# Recognizing a Helical Regulator: A Small Binder on a TetR-Family Surface

## The starting design and how it sits

The target was a putative TetR-family transcriptional regulator from Actinomycetes, a member of a family best known for DNA-binding repressors. The binder was an 87-residue minibinder. Everything below, structures and outcomes alike, was computed rather than measured, so experiments might tell a different story.

Target sequence: METTVEDARIARTRAAVREAVRSLFEEEGPAALTHQRVAQRAEVGRATIYRHWPRQIDLVTEAMTITEQPLLRAGEGPLREWLSRELIRSAADLAQPVARQFLTTVIATADQNPAVAALRDDLLRRISSLLRGAIDRAVAAGETVAERDNDELLAQILGPLIFRVTIQRAPVDRAFADRIVDAALGPAA

Starting binder: MSLSLKEIEERLFEVLLKGQKLSLEERKAAGEEFSRRYGEDDPELGVIADQVKPFMSQPGLTKKQFAQGFWLMVLFFRGYAKYKEAS

Co-folded model of the target and the binder:
């Protein structure tokens, strides 16, 4: 009982800090993420923030994991709408030279460079977890989602995206994003 | 001089956080300095140097584009750090 209450209080504090870093980052960029600014925005004591995020790096990491995660980001709303939005956003991001260079470097070198393979494996774990979380959230909200191998579903979602942007050098508009989602999940009811 | 992975990460963040406010010439110089300081002492760290320098040299980046590139450079470093710590 007492441990569960303290766990809930800690979770609420972490949620407040996550929202504060997200909003400050969106408003002013990563340099604004100081312990003082985050404490003020989250309405949490600076000592509490220092205890869990000892360095500015930790605050910046928290914000950028939310906002700059490659390929898929955590989000809200119905599964199909979230996927379509993320496909459109990811296509726009991948159209930028640095993001395209990042992806092609990982693809081209991971087999010969264990450090790049470690990055690739970590990215795959993160996006797989995000997709599983979105599916679980959708099922909990009452949506019907057919049982699918998560990695196969990822390939059906991200394969067309990557090919469109990096090989064809063409955009992913809403209509194309919706077709990717329909092919992967089946047509909307 | 030899620095820990944690200290190198802190330097990478410092260079990238300041880079948004630097002129293009200052960003180029910061990228060159990072590459020279950390890439030459450890060839395996050269992966980061191979990406940081051209990124810092790009003209006309918006705030959003800089933040994106910033995070991708951090991800390269964290892959390297994870591999080194497991080795």
């Amino acid at each position: 009982m007492e441990t569960t209450v303290e766990d809930a209080r800690i979770a609420r504090t972490r949620a407040a800090v996550r929202e504060a870093v997200r909003s400050l980052f969106e408003e002013e960029g990563p340099a604004a993420l100081t312990h003082q600014r985050v404490a003020q925005r989250a309405e949490v004591g600076r000592a509490t923030i220092y205890r869990h995020w000892p360095r500015q790096i930790d605050l910046v990491t928290e914000a950028m994991t939310i906002t700059e995660q490659p390929l898929l980001r955590a989000g809200e709303g119905p599964l199909r709408e979230w996927l379509s939005r993320e496909l459109i956003r990811s296509a726009a991001d991948l159209a930028q030279p640095v993001a395209r260079q990042f992806l092609t470097t990982v693809i081209a070198t991971a087999d010969q460079n264990p450090a790049v393979a470690a990055l690739r494996d970590d990215l795959l774990r993160r996006i797989s977890s995000l997709l599983r979380g979105a599916i679980d959230r959708a099922v909990a909200a009452g949506e019907t989602v057919a049982e699918r191998d998560n990695d196969e579903l990822l390939a059906q979602i991200l394969g067309p995206l990557i090919f469109r942007v990096t090989i064809q050098r063409a955009p992913v508009d809403r209509a194309f994003a919706d077709r990717i989602v329909d092919a992967a999940l089946g047509p909307a009811a | 001089m030899s620095l820990s992975l944690k200290e190198i990460e802190e330097r990478l963040f410092e260079v990238l956080l300041k880079g948004q406010k630097l002129s293009l010439e200052e960003r180029k110089a910061a990228g060159e300095e990072f590459s020279r300081r950390y890439g030459e002492d450890d060839p395996e760290l050269g992966v980061i140097a191979d990406q940081v320098k051209p990124f810092m040299s790009q003209p006309g980046l918006t705030k959003k584009q800089f933040a994106q590139g910033f995070w991708l450079m951090v991800l390269f470093f964290r892959g390297y750090a994870k591999y080194k710590e497991a080795s």

Three binder helices met the target. On helix 1, Glu9 and Glu10 formed salt bridges with the target's Arg55, Phe13 rested on the target's Ile57 and Val60, and Leu17 covered its Pro30. Helix 3 placed Phe55 against the target's Val98. Helix 4 supplied the broadest surface: Leu72, Leu75 and Phe76 gathered around the target's Phe102, Trp71 lay across Thr61 and Met64, and Gln68 hydrogen-bonded to the backbone of Asp93.

Each round applied one or more mutations to the running best, and only a predicted improvement was carried forward.

## Helix 1 against the target's Ile57 and Pro30

Round 1 combined E9D, F13Y, F70L and Y80H: probably a much worse binder. The starting design remained the running best. Before the change, Glu9 paired with the target's Arg55, Phe13 covered Ile57 and Val60, Phe70 touched Met64, and Tyr80 touched Ala115. The variant had no reliably modelled interface, so its new contacts are unknown. Asp is shorter than Glu and may have reached Arg55 less well, but the four effects cannot be separated.

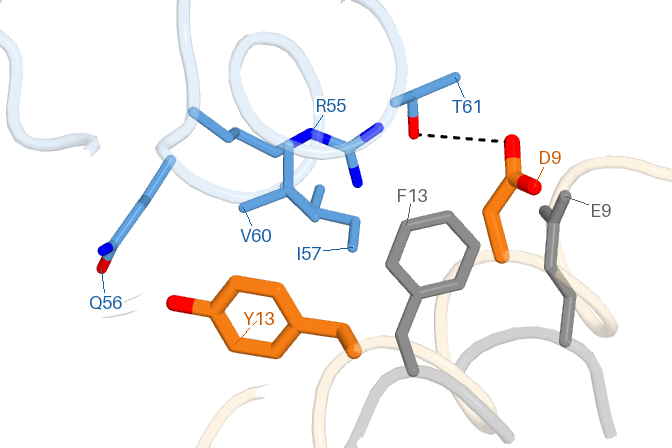
Close-up of E9D and F13Y, with old side chains in gray, new ones in orange, and the target's Arg55, Gln56, Ile57, Val60 and Thr61 in blue. Only one of the repeated predictions is pictured each time, with dashes for its possible hydrogen bonds; the text counts only contacts that most of the models share.

With F13Y, M73L, F76Q and Y80W, the round 2 binder was predicted to grip the target about the same, and it was not carried forward. Tyr13 kept Ile57 and Val60 and added the target's Thr61 and Met64, while Leu73 settled on Val98. Gln76 kept Phe102 but lost Thr105, Val106 and Leu119, and Trp80 nearly let go of Ala115. The binder also shifted on the surface. Gains on helix 1 may have offset losses on helix 4.

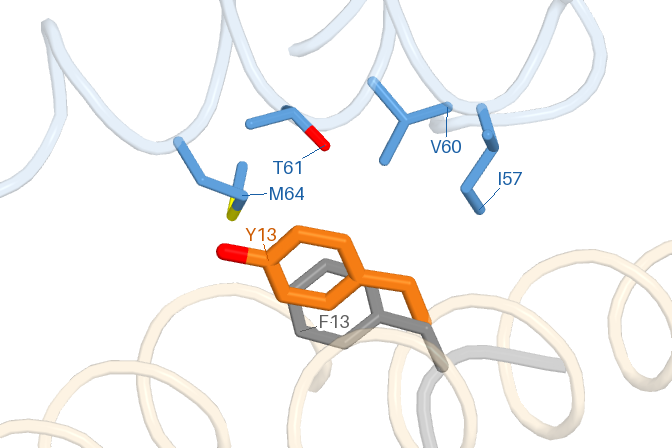
Close-up of F13Y beside the target's Ile57, Val60, Thr61 and Met64.

Within the binder, round 3's single change, L17I, was predicted to decrease affinity for the target sharply. The running best stood. Leu17 had covered the target's Pro30; Ile17 touched both Pro30 and Ala31, and the binder's Gln51 gained a hydrogen bond to Thr105. Against that, binder Phe70 lost Met64. The local contacts do not explain so large a drop.

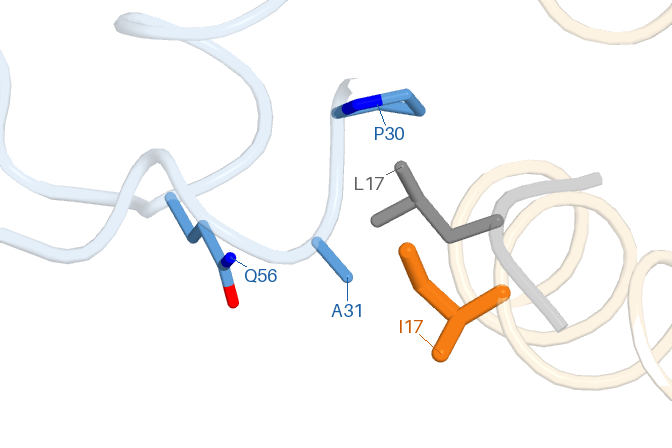
Close-up of L17I beside the target's Pro30, Ala31 and Gln56.

If F13M was applied alone, as in round 4, binding was expected to go down, plainly but less severely than in round 3. The starting design was kept. Met13 still touched the target's Ile57 and Val60, as Phe13 had. The losses lay on helix 4, where Gln65 left Gln96, Phe70 left Met64, and Leu75 left Phe102. That loosening may have contributed, though the contacts at position 13 itself explain little.

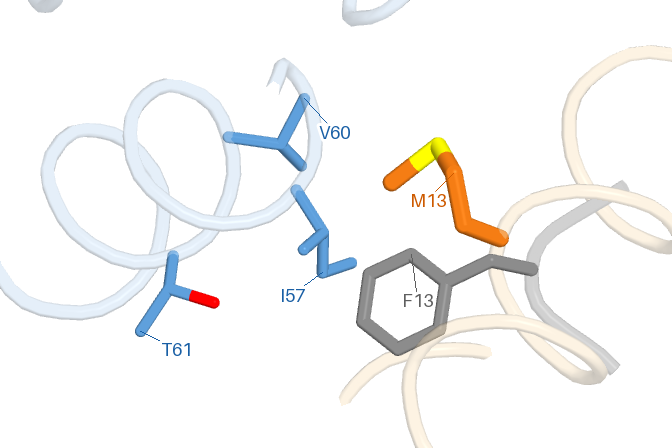
Close-up of F13M beside the target's Ile57, Val60 and Thr61.

Round 5 tested L17Y: probably a much worse binder, so Leu17 stayed. Tyr17 reached the target's Pro30 and Ala31, where Leu17 had met only Pro30, and binder Phe70 gained Ile57. Gln65 lost its contact with Gln96. Tyr is bulkier than Leu and carries a polar hydroxyl, which may have suited this spot poorly, but the contacts alone do not show why.

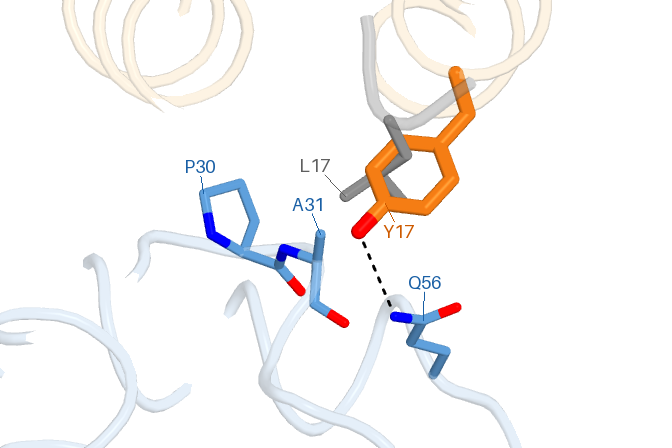
Close-up of L17Y beside the target's Pro30, Ala31 and Gln56.

## The helix 4 ridge

With F76L, the round 6 binder was predicted to grip the target much worse, and the running best was unchanged. Phe76 had touched the target's Phe102, Thr105, Val106 and Leu119. No dependable placement emerged for Leu76. Leu is smaller and lacks the aromatic ring, a plausible cost here, although the near-neutral result with Gln76 in round 2's combination leaves that reading uncertain.

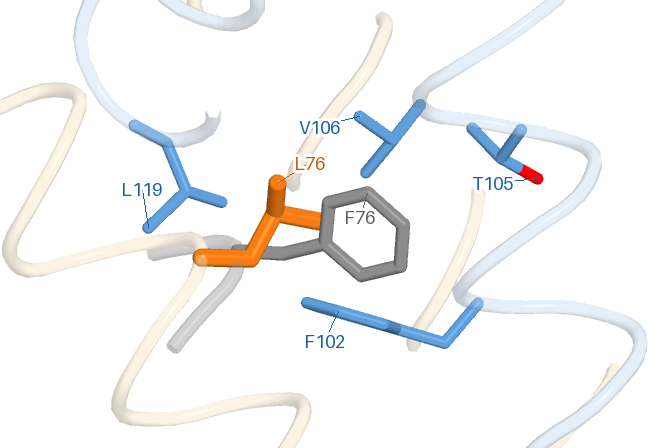
Close-up of F76L beside the target's Phe102, Thr105, Val106 and Leu119.

Within the binder, the L72P change of round 7 was predicted to decrease affinity greatly, and it was dropped. Leu72 had sat against the target's Val98, Ala99 and Phe102; the model could not place Pro72 with any certainty. Proline usually disrupts a helix when placed within one, so the damage probably went beyond one lost side chain.

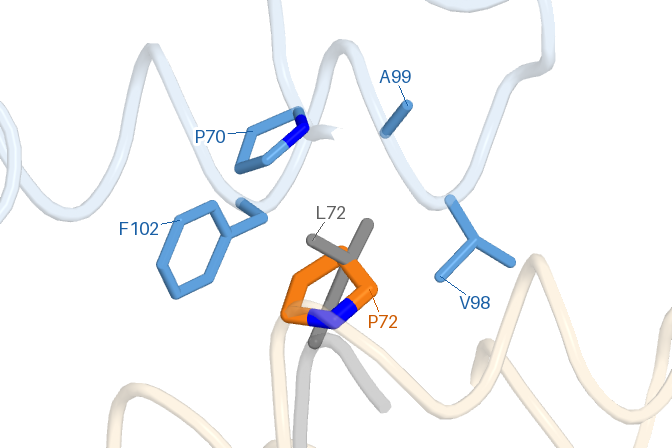
Close-up of L72P beside the target's Pro70, Val98, Ala99 and Phe102.

If E9N, L17E, Q68D and F76M were applied together, as in round 8, binding was expected to go down steeply. The starting design remained in place. The mutations replaced the Glu9 salt bridge with Arg55, the Leu17 contact with Pro30, the Gln68 hydrogen bond to the backbone of Asp93, and Phe76's cluster around Phe102. The variant's own contacts could not be trusted. Asp68 would have put a negative charge near the target's acidic Asp93, one possible cause among four.

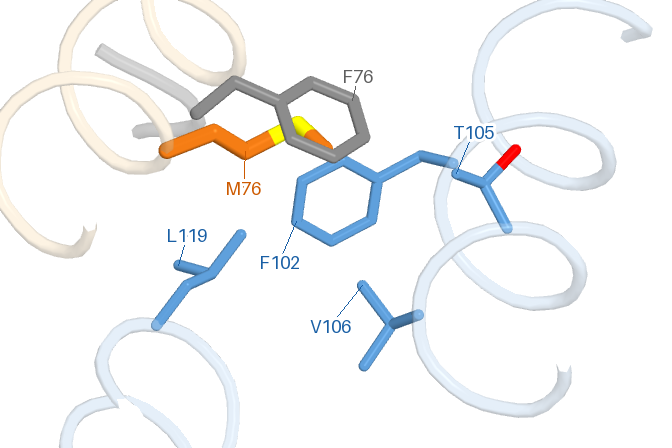
Close-up of F76M, laid onto the earlier design's pose, beside the target's Phe102, Thr105, Val106 and Leu119.

Round 9 brought E10M, K64R, A67V and G79Y: probably a much worse binder, and none was kept. Glu10 had paired with the target's Arg55 and touched Ile57, Lys64 had paired with Glu68, Ala67 had met Phe25, and Gly79 had only grazed the helix around Ala118. The new interface was unresolved. Met10 cannot form a salt bridge with Arg55, which may have hurt, but no single mutation can be blamed.

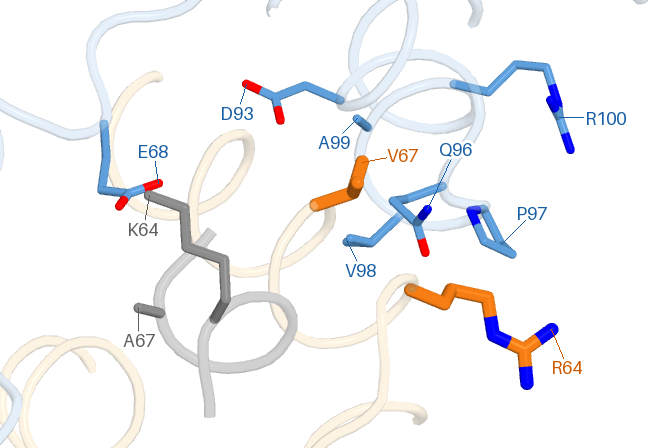
Close-up of K64R and A67V, laid onto the earlier design's pose, beside the target's Glu68, Asp93, Gln96, Pro97, Val98, Ala99 and Arg100.

With L75V, the round 10 binder was predicted to grip the target far less well, and Leu75 was retained. It had touched the target's Pro70 and Phe102; where Val75 would sit remained unclear. Val is shorter and branches close to the backbone, so it may have filled this site poorly.

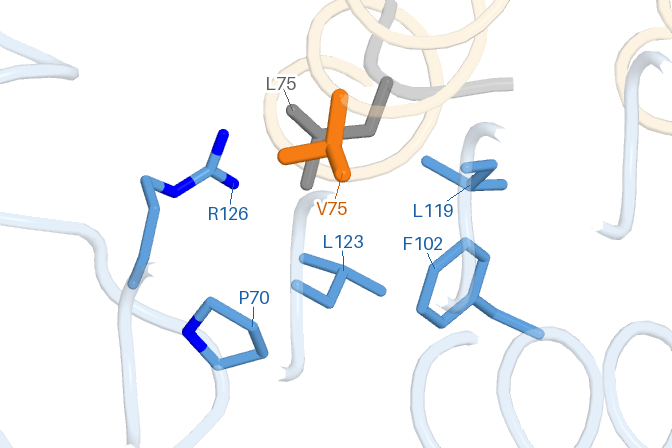
Close-up of L75V beside the target's Pro70, Phe102, Leu119, Leu123 and Arg126.

## Helix 3 and its neighbors

Within the binder, round 11's K6G, V47I, Q51Y and G69I were together predicted to decrease affinity strongly. The running best held. Lys6 had lain along the target's Arg55 despite their like charges, while Val47, Gln51 and Gly69 had made only marginal contacts with Asn113, Gln101 and Thr105, and Val98 respectively. No credible interface was modelled for the variant. Added bulk at positions 51 and 69 may have crowded the surface, but the combination hides the cause.

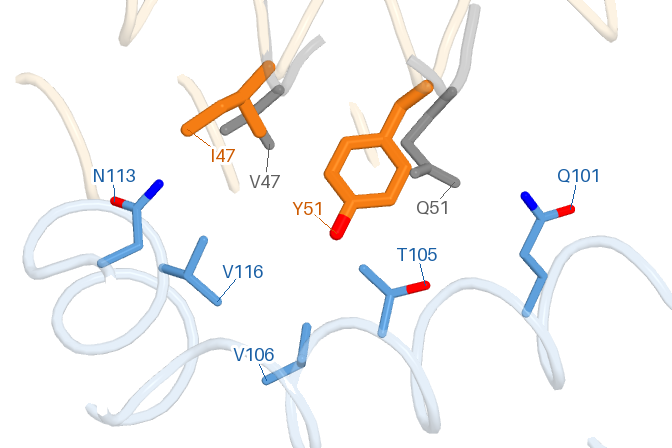
Close-up of V47I and Q51Y beside the target's Gln101, Thr105, Val106, Asn113 and Val116.

If E10A, F55L, L72H and L75I were applied, as in round 12, binding was expected to go down heavily, and the starting design was kept. Glu10 had held the target's Arg55, Phe55 had met Val98, and Leu72 and Leu75 had shared Phe102. Their replacements had no trustworthy placement. His72 would have brought a more polar side chain to a largely nonpolar patch, one possible contributor.

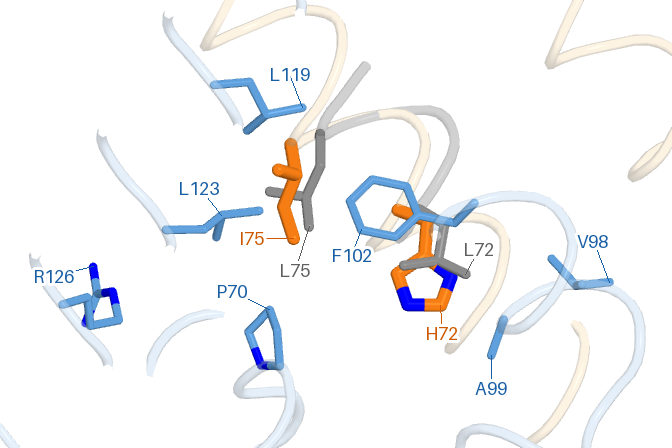
Close-up of L72H and L75I beside the target's Pro70, Val98, Ala99, Phe102, Leu119, Leu123 and Arg126.

Round 13 isolated L75I: probably a much worse binder, again leaving Leu75 in place. Its contacts with the target's Pro70 and Phe102 had no confirmed counterpart in the variant. Ile has as many carbons as Leu but, like Val, branches next to the backbone, so shape rather than size may be what mattered.

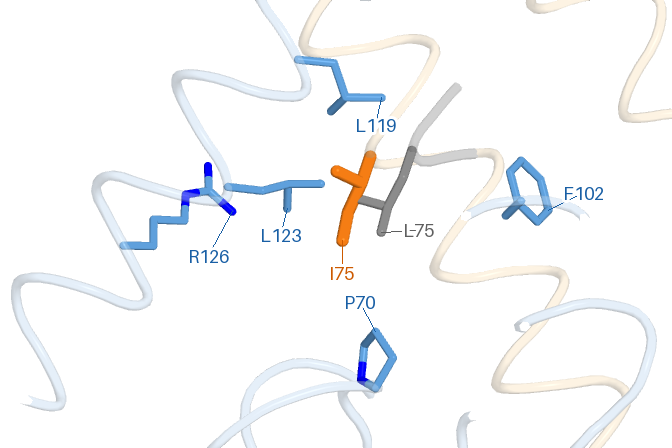
Close-up of L75I beside the target's Pro70, Phe102, Leu119, Leu123 and Arg126.

With V47K, Q51K, A67K and G79K, the round 14 binder was predicted to grip the target much worse, and no lysine was carried forward. Ala67 had rested on the target's Phe25, while the other three positions had made only slight contacts. The variant's interface remained undefined. A long, charged side chain may have fitted poorly beside Phe25, though the four changes were never separated.

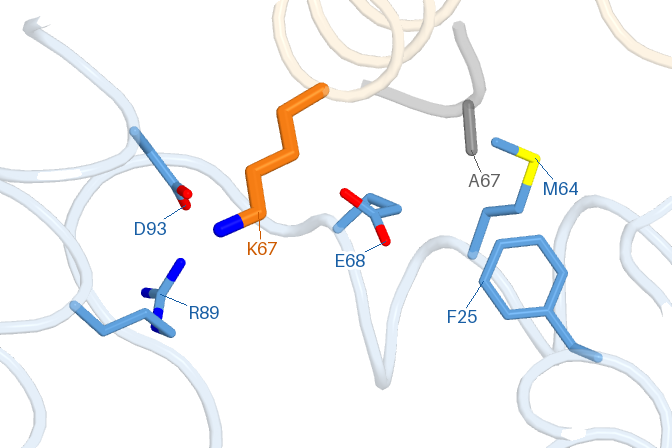
Close-up of A67K, laid onto the earlier design's pose, beside the target's Phe25, Met64, Glu68, Arg89 and Asp93.

Within the binder, round 15's P54R change was predicted to increase affinity for the target, a plain gain that made it the new running best. Pro54 had made no lasting contact; Arg54 lay against the target's Gln101. Elsewhere, Phe13 gained Thr61 and Met64, and Leu17 gained Gln56, while Lys6 left Arg55 and Gln65 no longer rested on Gln96. Arg's longer, polar side chain probably let it reach Gln101.

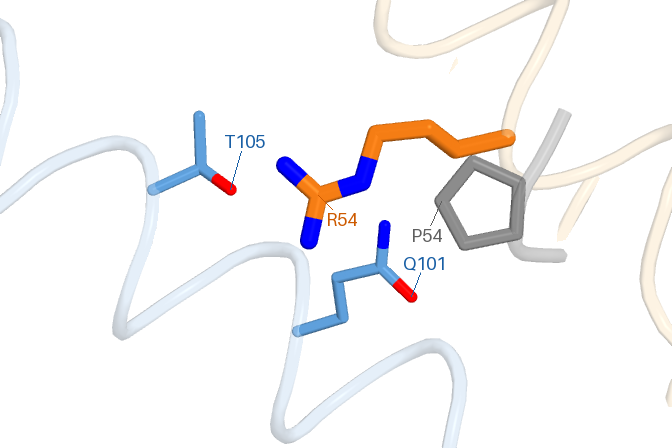
Close-up of P54R beside the target's Gln101 and Thr105.

## Helix 4 around the target's Phe102

If L61M, L75W, G79Y and Y83L were added to the P54R design, as in round 16, binding was expected to go down severely. The P54R design stayed the running best. Trp75 exchanged the target's Pro70 and Phe102 for Leu119 and Leu123. Tyr79 gained a hydrogen bond to the backbone of Ala118, but Leu83 lost Pro114, and position 61 touched nothing before or after. Phe13 also lost Met64, and Gln65 its hydrogen bond to Gln96. The bulk of Trp75 and Tyr79 may have disturbed the fit, but their shares are unknown.

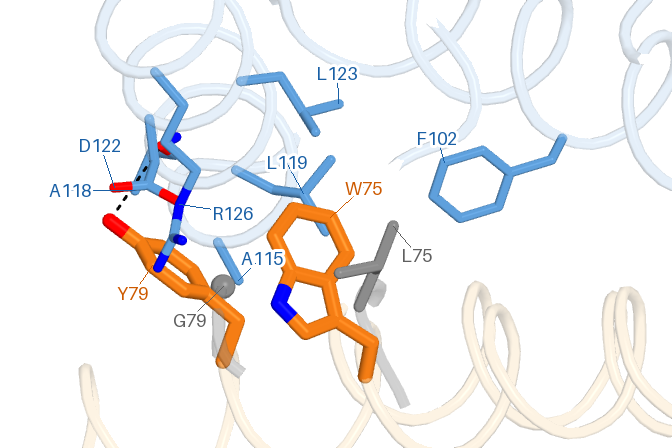
Close-up of L75W and G79Y beside the target's Phe102, Ala115, Ala118, Leu119, Asp122, Leu123 and Arg126.

Round 17 added F13M, Q68R, L72Y and L75M to the P54R design: probably a better binder, by a plain margin, and the new running best. Arg68 replaced Gln68's hydrogen bond to the backbone of the target's Asp93 with a salt bridge to Asp93. Tyr72 kept Val98, Ala99 and Phe102 and added Pro70. Met13 retained only Ile57, and Met75 merely brushed Leu119 and Arg126. Opposite charges at Arg68 and Asp93 probably helped, but the gain belongs to the set.

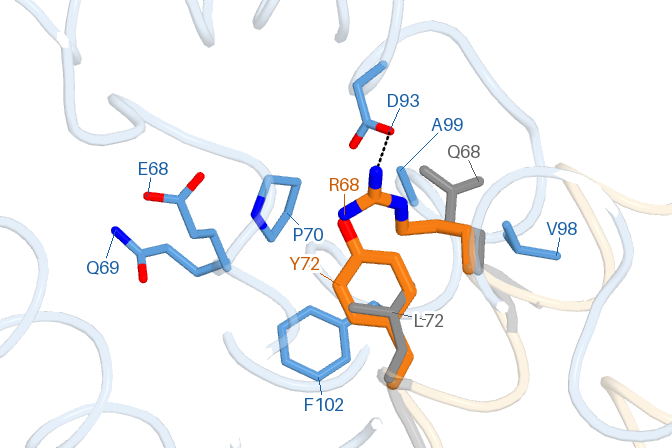
Close-up of Q68R and L72Y beside the target's Glu68, Gln69, Pro70, Asp93, Val98, Ala99 and Phe102.

## The finished complex

The overall best was the round 17 design, carrying P54R, F13M, Q68R, L72Y and L75M. It was predicted to bind far better than the starting design, through a confidently modelled interface.

Final binder: MSLSLKEIEERLMEVLLKGQKLSLEERKAAGEEFSRRYGEDDPELGVIADQVKRFMSQPGLTKKQFARGFWYMVMFFRGYAKYKEAS

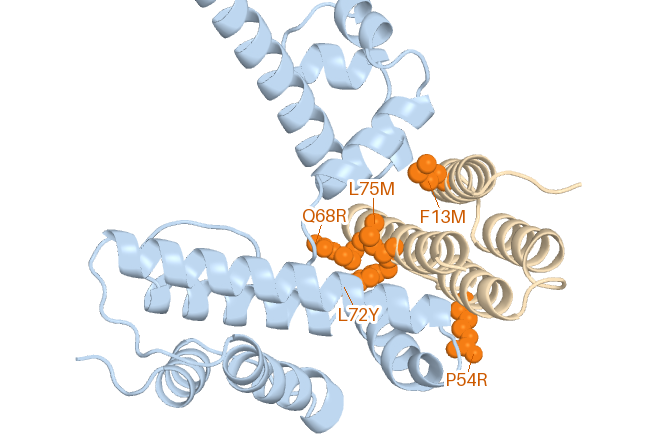
The whole final complex, with the target in pale blue, the binder in pale orange, and the side chains that differ from the start as orange spheres.

## What this target wants from a binder

The predictions favor a nonpolar helix 4 around the target's Phe102. At binder position 76, Phe was preferred to Leu, though Gln passed in one neutral combination. Position 72 suited Leu, or Tyr within the improved set, and proline should be avoided. At position 75, Val and Ile each cost heavily; unbranched Met appeared in the improved set, and Trp in a losing one.

On helix 1, Leu17 over the target's Pro30 was preferred to Ile or Tyr. Position 13 depended on context: Met was worse alone in the starting design, yet part of the final set. Keeping Glu9 and Glu10 opposite the target's Arg55 is sensible, although their replacements were tested only in losing combinations.

Charge should complement the surface. Arg54 beside the target's Gln101 has the clearest support, having been tested alone. Arg68 opposite Asp93 fits the same logic, whereas Asp68 appeared in a losing group. Finally, the predictions suggest caution with bulk at Gly69, Gly79 and Ala67, where every larger residue arrived in a combination that fared much worse.